The target is a putative DNA-binding protein from Desulfurococcus amylolyticus.

Target sequence: MNGFKGHGCRKGWRGGRPPVPRRVEFFYGNIVFIPSTLYFQHSVFNGIVLFHDELEAFRLAYLEGLNVREASARMNVSEATYWRILDSARRKIAEALAYTKPIIILPREPPRETPPDIEGDEKKS

Starting binder sequence: GLFVYVPMRPRGRDENGNPRYELEMPVIGAEEEFSERDRRILREIRRVFEEYRRRLEELQANPDVTEAEINRLFMEMALAMIEVVRRN

Co-folded model of the target and the binder:
Amino acid sequence: MNGFKGHGCRKGWRGGRPPVPRRVEFFYGNIVFIPSTLYFQHSVFNGIVLFHDELEAFRLAYLEGLNVREASARMNVSEATYWRILDSARRKIAEALAYTKPIIILPREPPRETPPDIEGDEKKS
Amino acid sequence: GLFVYVPMRPRGRDENGNPRYELEMPVIGAEEEFSERDRRILREIRRVFEEYRRRLEELQANPDVTEAEINRLFMEMALAMIEVVRRN
């Protein structure tokens, strides 16, 4: 039971190492871009969320011109993972520009804490 | 036409040393004179901005606020502003 320990505190996982995060060198912040005309149906939110790691992968490929091996090393991910992140970024950017959708830039996840009480949920606290 | 750019950036630290965030004034660009529709959108965007700036201050007054809560408030603001443009 991790403790939720947890549950409100950081738990280095029981002697294990936490997962290594993707490295993002640039500070991108939280930003929204909203075009003045939106050409989509009324019924659903249609903005595109572009995460910091996606924007970083895009920057490394197209502004710094790094190949997959170099860029994946810079972001501390496998080449397969880098390619997937870049592919996602390319599709999102293409969608937003081609279809005139808002773009929301955010970090992928908040700083990670061990989830509260993973095992405690299984048992009486 | 009109477009809107709204950043949120860290500005200093709270009493626990965590970043304190501020919404920056919306940057507004137009390639032509503002239409009545544009002016209506800008007024509503400013109302949303002021409401969420106040809510951000309230949220951050809690020393236990998390980055997830701050990011969610920003997403909520972004969705509200997108809806302003969609309706008009």
């Amino acid at each position: 039971m991790n403790g939720f320990k947890g549950h409100g505190c950081r738990k280095g996982w029981r002697g294990g190492r936490p997962p290594v995060p993707r490295r993002v060198e640039f500070f991108y912040g939280n930003i929204v871009f909203i075009p003045s005309t939106l050409y989509f149906q009324h019924s659903v939110f249609n903005g595109i969320v572009l995460f910091h790691d996606e924007l970083e992968a895009f920057r490394l490929a197209y502004l710094e011109g790094l190949n997959v091996r170099e860029a994946s090393a810079r972001m501390n991910v496998s080449e397969a993972t880098y390619w997937r992140i870049l592919d996602s970024a390319r599709r999102k950017i293409a969608e937003a520009l081609a279809y005139t959708k808002p773009i929301i830039i955010l970090p992928r996840e908040p700083p990670r804490e061990t989830p509260p009480d993973i095992e405690g949920d299984e048992k009486k606290s | 036409g009109l477009f809107v750019y709204v950043p949120m950036r860290p500005r200093g630290r709270d009493e626990n040393g965590n970043p304190r965030y501020e919404l920056e004034m919306p940057v507004i660009g137009a390639e032509e004179e503002f239409s009545e529709r544009d002016r209506r959108i800008l007024r509503e965007i400013r109302r949303v901005f002021e409401e969420y700036r106040r809510r951000l201050e309230e949220l951050q007054a809690n020393p236990d606020v998390t980055e997830a809560e701050i990011n969610r408030l920003f997403m909520e603001m972004a969705l509200a502003m997108i809806e302003v443009v969609r309706r008009n």

All structures and changes in binding described here are computed predictions, not measurements.

## Mutant 1

Q: What happens when the binder's Tyr5, in its first strand, goes to Trp and Glu67, in its second helix, to Ala?

A: Predicted affinity falls, and the starting design remains the incumbent. Trp5 lies against the target's Ile31 and Phe33 just as Tyr did, so the bigger ring finds no new partner. Ala67 gives up Glu's packing on the target's Pro110 and Pro111. Either mutation could be responsible.

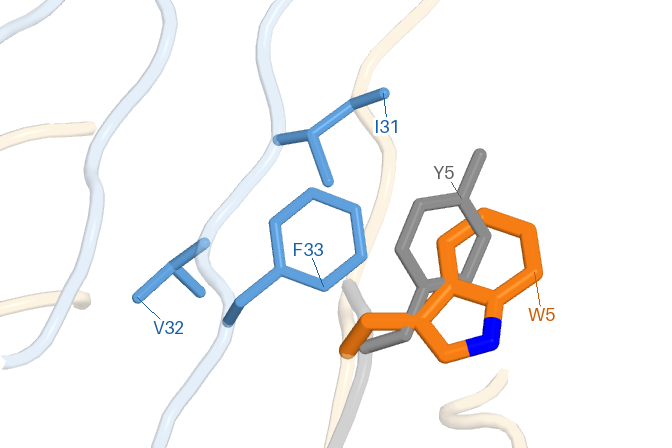
Tyr5 to Trp beside the target's Ile31, Val32 and Phe33, with the old binder laid onto the new pose, the old side chain gray, the new orange and target residues blue. In every panel, a dashed line is a polar contact in that particular model; the text goes by what most predictions agree on, which may be fewer bonds.

## Mutant 2

Q: What does Leu2 to Phe do, in the loop before the binder's first strand?

A: It comes out ahead in the prediction, and Phe2 is carried forward. Both residues hydrogen-bond through their backbone to the target's Ser36 and pack against it, while binder Val85 slips off the target's Ile34. The broad ring may cover Ser36 better, though the contacts alone do not explain the gain.

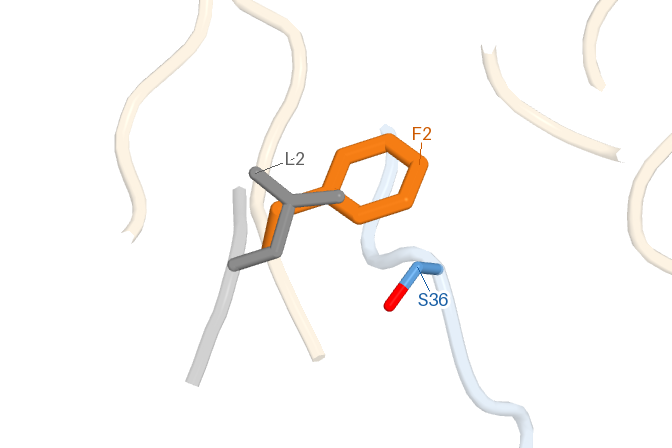
Leu2 to Phe beside the target's Ser36.

## Mutant 3

Q: How does the binder's first strand take Val4 to Ala?

A: The mutant scores below the incumbent. The backbone hydrogen bond to the target's Ile34 survives, but binder Ile82 stops packing on that residue. Val's branched side chain favors strands and may support the neighboring packing in a way Ala cannot.

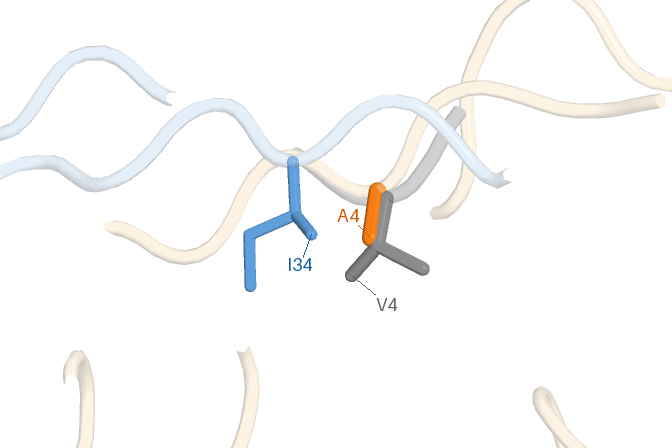
Val4 to Ala beside the target's Ile34.

## Mutant 4

Q: What about Glu69 to Arg, Leu79 to Val and Arg86 to Gln, all in the binder's second helix?

A: Predicted affinity holds level, and the incumbent stays. Position 69 has no lasting target contact either way, and Val79 rests on the target's Phe45 as Leu did. Gln86 trades Arg's packing on the target's Val44 for a hydrogen bond to the backbone of Ser43, with no net benefit to the mutant.

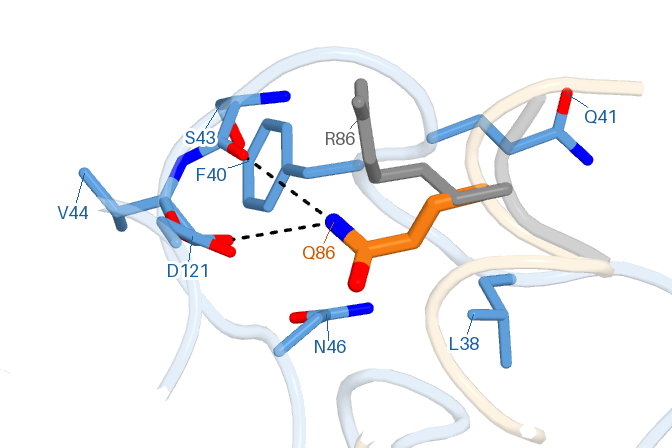
Arg86 to Gln near the target's Leu38, Phe40, Ser43 and Val44.

## Mutant 5

Q: Does Pro7 to Ser, in the binder's first strand, make a difference?

A: The prediction is essentially unchanged, so Pro7 stays. Both residues only graze the target's Asn30 and Ile31, which may explain the tolerance. Binder Val85 regains the target's Ile34, to no evident effect.

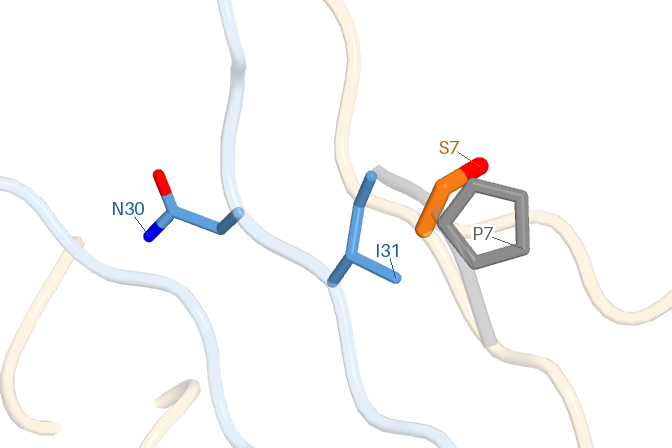
Pro7 to Ser beside the target's Asn30 and Ile31.

## Mutant 6

Q: How does the binder's second helix respond to Asn71 to Asp, Ala78 to Ile and Ile82 to Met?

A: The mutant comes out behind in the prediction and is dropped. Asp71 keeps the hydrogen bond to the target's Asn30 but loses the packing on Pro107. Ile78 meets the target's Val32 and Ile104, as Ala did, while Met82 keeps Pro102 and exchanges Ile34 for Leu38 and Phe45. The binder also shifts on the target. Extra bulk at 78 might displace the helix, but no mutation is isolated.

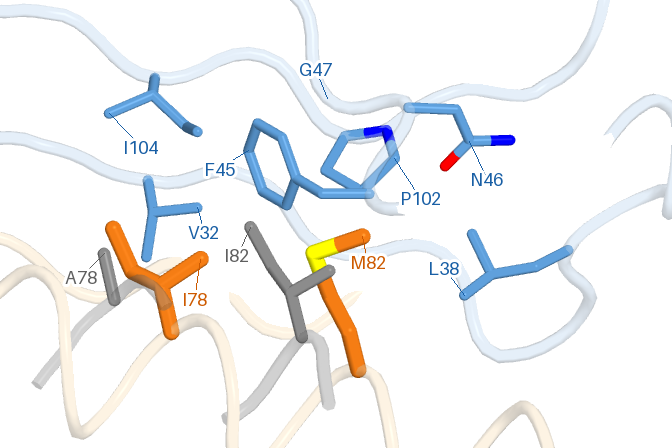
Ile82 to Met and Ala78 to Ile among the target's Val32, Leu38, Phe45, Pro102 and Ile104.

## Mutant 7

Q: What follows from Phe3 to Asp and Tyr5 to Arg in the binder's first strand, with Ala68 to Ile in its second helix?

A: Predicted affinity falls sharply, so the incumbent stands. Phe3 packed on the target's Ile34 and Pro35, which Asp merely brushes. Arg5 retains the target's Ile31 and Phe33, and Ile68 reaches Pro110. Binder Arg72 gains a salt bridge to the target's Glu109, but binder Leu79 and Val85 lose Phe45 and Ser36, respectively. A carboxylate on a nonpolar patch makes Asp3 a plausible culprit, though Arg5 may contribute.

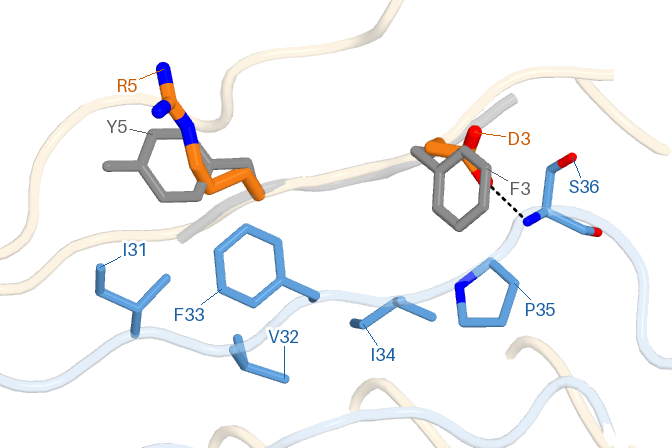
Tyr5 to Arg and Phe3 to Asp along target residues Ile31 to Ser36.

## Mutant 8

Q: Where do Met8 to Leu, in the binder's first strand, and Arg37 to Lys, in its first helix, leave the design?

A: They leave it scoring below the incumbent, and neither is kept. Leu8 preserves Met's backbone hydrogen bond and packing with the target's Asn30. Lys37 loses Arg's faint touch on the target's Ser36 and Thr37. Such small differences offer no clear explanation.

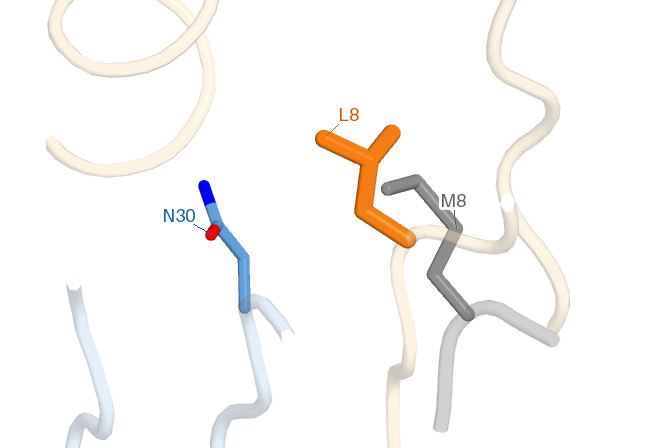
Met8 to Leu beside the target's Asn30.

## Mutant 9

Q: Suppose the binder takes Val4 to Met in its first strand, with Arg37 to Ser and Glu69 to Leu in its helices?

A: Predicted affinity falls, and the incumbent stays. Met4 keeps the backbone hydrogen bond to the target's Ile34 and adds packing on it, as does binder Val85. Ser37 loses Arg's marginal contact, and position 69 still has no steady partner. Added contact evidently guarantees nothing. Losing Val's strand preference would fit both this result and Ala4, but is not isolated here.

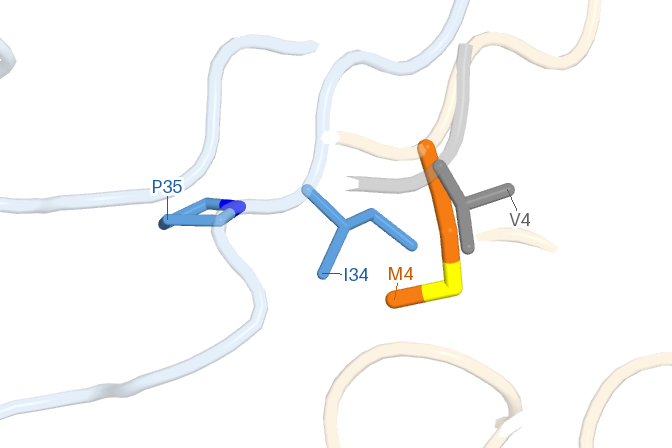
Val4 to Met beside the target's Ile34 and Pro35.

## Mutant 10

Q: What comes of pairing Phe2 to Ala with Phe3 to Trp at the binder's N-terminal end?

A: The pair comes out behind in the prediction and is set aside. Ala2 keeps the hydrogen bonds to the target's Ser36 but no longer packs on it. Trp3 adds the target's Phe33 to Ile34 and Pro35. Since Phe2 brought a gain by itself, its removal is the likelier cost, and could mask the effect of Trp3.

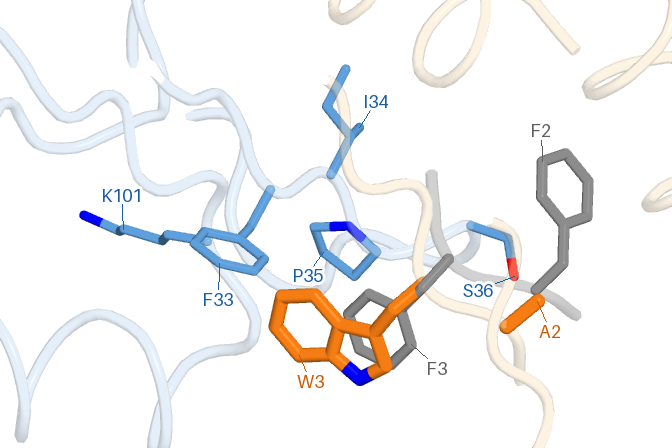
Phe2 to Ala and Phe3 to Trp along target residues Phe33 to Ser36.

## Mutant 11

Q: What if Pro7 to Ser returns, joined by Met75 to Tyr in the binder's second helix?

A: Predicted affinity rises, and both mutations enter the incumbent. Ser7 still only skims the target's Asn30 and Ile31, and was neutral alone, which points to Tyr75. Like Met, Tyr packs on the target's Ile104 and Leu106, but its rigid ring may cover these aliphatic side chains better. Binder Val85 also replaces binder Met81 against the target's Ile34.

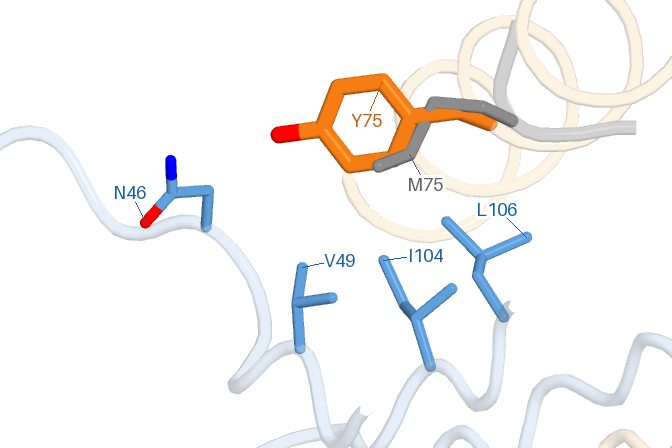
Met75 to Tyr near the target's Asn46, Val49, Ile104 and Leu106.

## Mutant 12

Q: How does Phe2 to Asp fare alongside Ile41 to Val, in the binder's first helix?

A: The mutant scores far below the incumbent and is discarded. Asp2 retains the hydrogen bonds to the target's Ser36 but loses the packing, and Val41 loses Ile's slight touch on the same residue. As with Ala2, backbone bonds seem insufficient without a sizable side chain, and the charge may add a penalty.

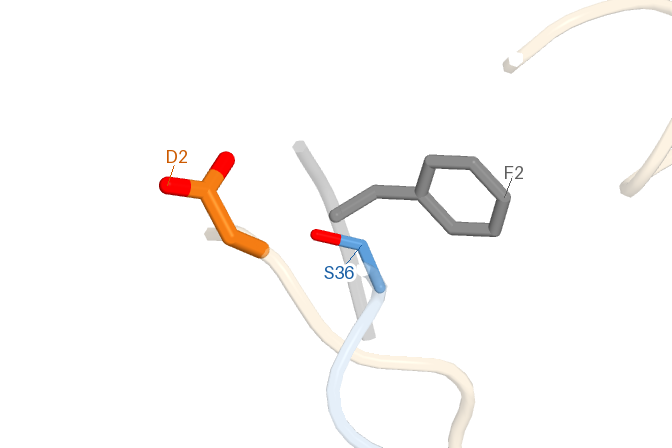
Phe2 to Asp beside the target's Ser36.

## Mutant 13

Q: What results from Tyr5 to Arg, Ile41 to Leu and Ile82 to Thr, spread over the binder's first strand and both helices?

A: Predicted affinity falls a long way, and none is kept. Arg5 still meets the target's Ile31 and Phe33, and Leu41 now packs on Ser36. Thr82 holds only the target's Pro102, whereas Ile also reached Ile34 and Ile104. A smaller, polar residue probably suits this hydrophobic patch poorly, although Arg5 has now appeared in two large drops and remains suspect.

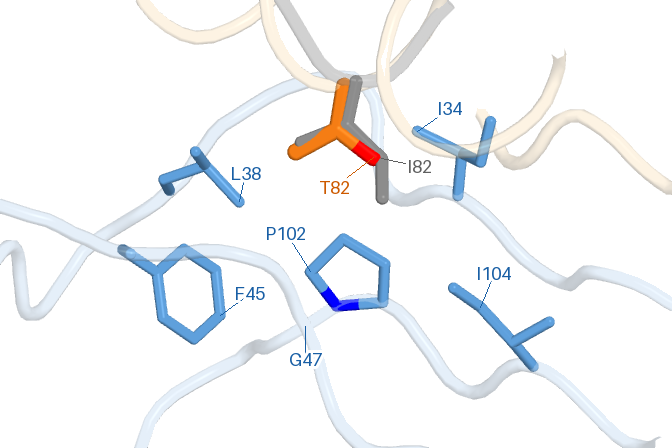
Ile82 to Thr among the target's Ile34, Phe45, Pro102 and Ile104.

## Mutant 14

Q: What happens with the binder's Phe2 to Tyr and Tyr75 to Arg together?

A: The mutant comes out behind in the prediction, so Phe2 and Tyr75 stay. Tyr2 loses both hydrogen bonding and packing with the target's Ser36, and only brushes Ile34 and Pro35. Arg75 keeps the target's Leu106 but loses Ile104. Either loss could matter, and a salt bridge from binder Arg72 to the target's Glu109 does not make up the difference.

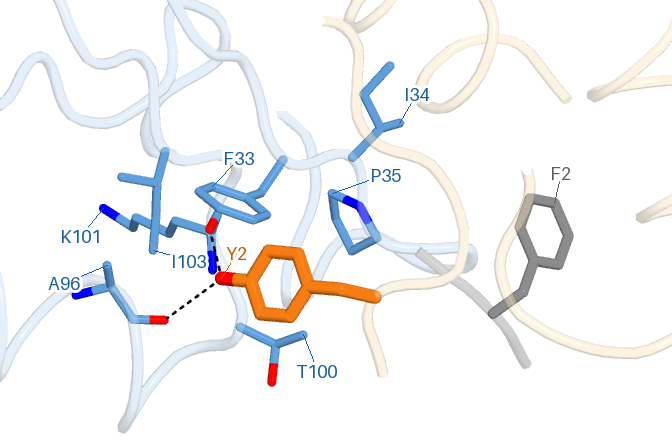
Phe2 to Tyr near the target's Phe33, Ile34, Pro35 and Thr100, with the old binder laid onto the new pose.

## Mutant 15

Q: What does Tyr5 to Lys do by itself in the binder's first strand?

A: It scores level with the incumbent and is not adopted. Lys packs on the target's Ile31 and Phe33, presumably using its hydrocarbon stem in place of the ring. Position 5 therefore seems not to need an aromatic residue, and positive charge there is unlikely to explain the Arg5 mutants by itself.

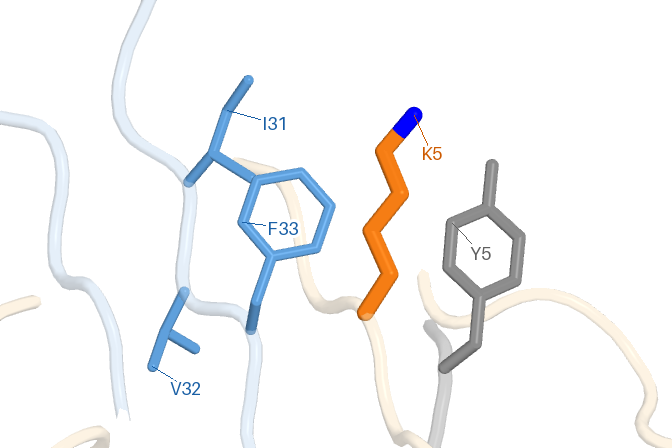
Tyr5 to Lys beside the target's Ile31, Val32 and Phe33.

## Mutant 16

Q: What about Phe3 to Trp and Tyr5 to Lys, plus Pro26 to Gln in the binder's second strand?

A: Predicted affinity rises, and all three are carried forward. In the incumbent, Phe3 packed only on the target's Pro35, whereas Trp spans Phe33, Ile34, Pro35 and Thr100. Lys5 keeps Tyr's partners and was neutral alone, and position 26 has no steady target contact either way. The broad indole, this time with Phe2 intact, is the likeliest source of the gain, though Gln26 could act through the binder's fold.

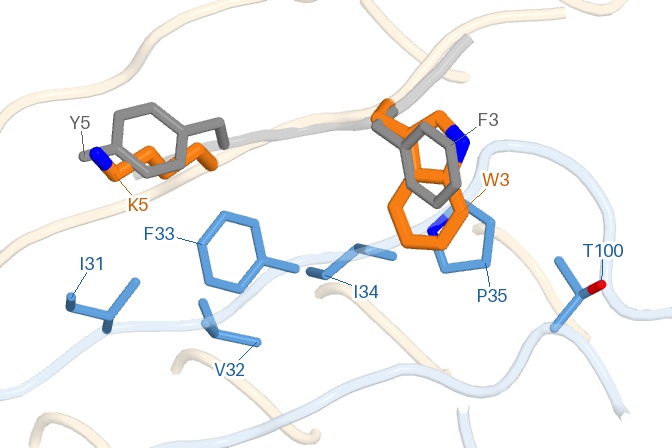
Phe3 to Trp and Tyr5 to Lys beside target residues Ile31 to Pro35 and Thr100.

## Mutant 17

Q: How do Arg37 to Phe and Arg86 to Gln, one in each binder helix, affect the design?

A: Predicted affinity barely moves, and the incumbent stays. Phe37 gives up Arg's hydrogen bond to the backbone of the target's Ser36 and just grazes Thr37. Gln86 packs on the target's Leu38, which Arg only brushed. Either these contacts matter little or their effects cancel.

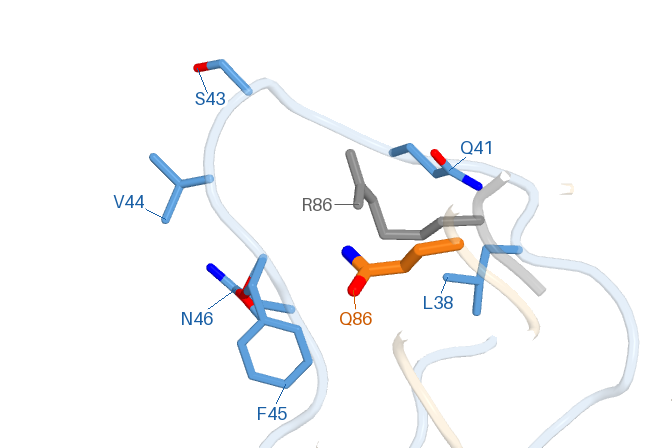
Arg86 to Gln near the target's Leu38, Ser43, Val44 and Phe45.

## The final design

Mutant 16 is the best overall, scoring far above the starting design with a confidently predicted interface. It carries Leu2 to Phe, Phe3 to Trp, Tyr5 to Lys, Pro7 to Ser, Pro26 to Gln and Met75 to Tyr.

Final binder sequence: GFWVKVSMRPRGRDENGNPRYELEMQVIGAEEEFSERDRRILREIRRVFEEYRRRLEELQANPDVTEAEINRLFYEMALAMIEVVRRN

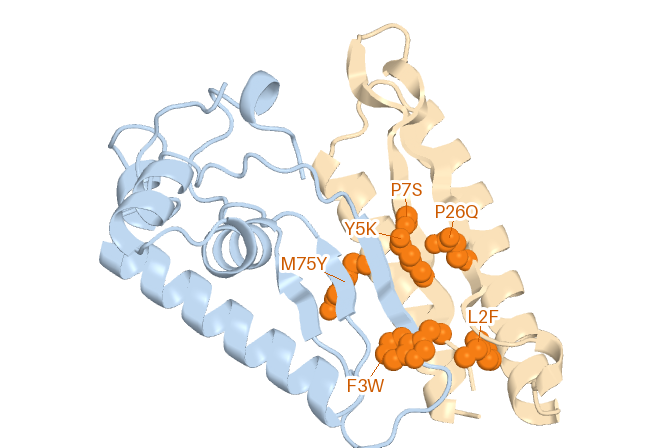
The whole final complex, with the target pale blue, the binder pale orange and side chains that differ from the start as orange spheres.

## What the target wants

The predictions favor a binder strand that pairs with the target's own, with backbone hydrogen bonds from binder positions 4, 6 and 8 to the target's Ile34, Val32 and Asn30. Strand-forming Val is preferred at 4. Large aromatics suit the start of this segment: Phe2 against the target's Ser36 and, probably, Trp3 across Phe33 to Pro35 and Thr100. Position 5 accepts Tyr or Lys, and 7 accepts Pro or Ser.

The binder's second helix supplies a mostly hydrophobic face, with Phe74 on the target's Asn30 to Val32 and Asn71 hydrogen-bonding to Asn30. Here the predictions favor Tyr75 over the target's Ile104 and Leu106 and, less certainly, a small Ala78 and an Ile82 that reaches Ile34, Phe45 and Pro102.

They disfavor Ala at binder position 4. On the evidence of combined mutations, they also argue against Ala, Asp or Tyr at 2, Asp at 3, Arg at 5 or 75, and Thr at 82. New peripheral salt bridges and hydrogen bonds bring no evident predicted gain, while the improvements accompany larger aromatic side chains at positions already touching the target.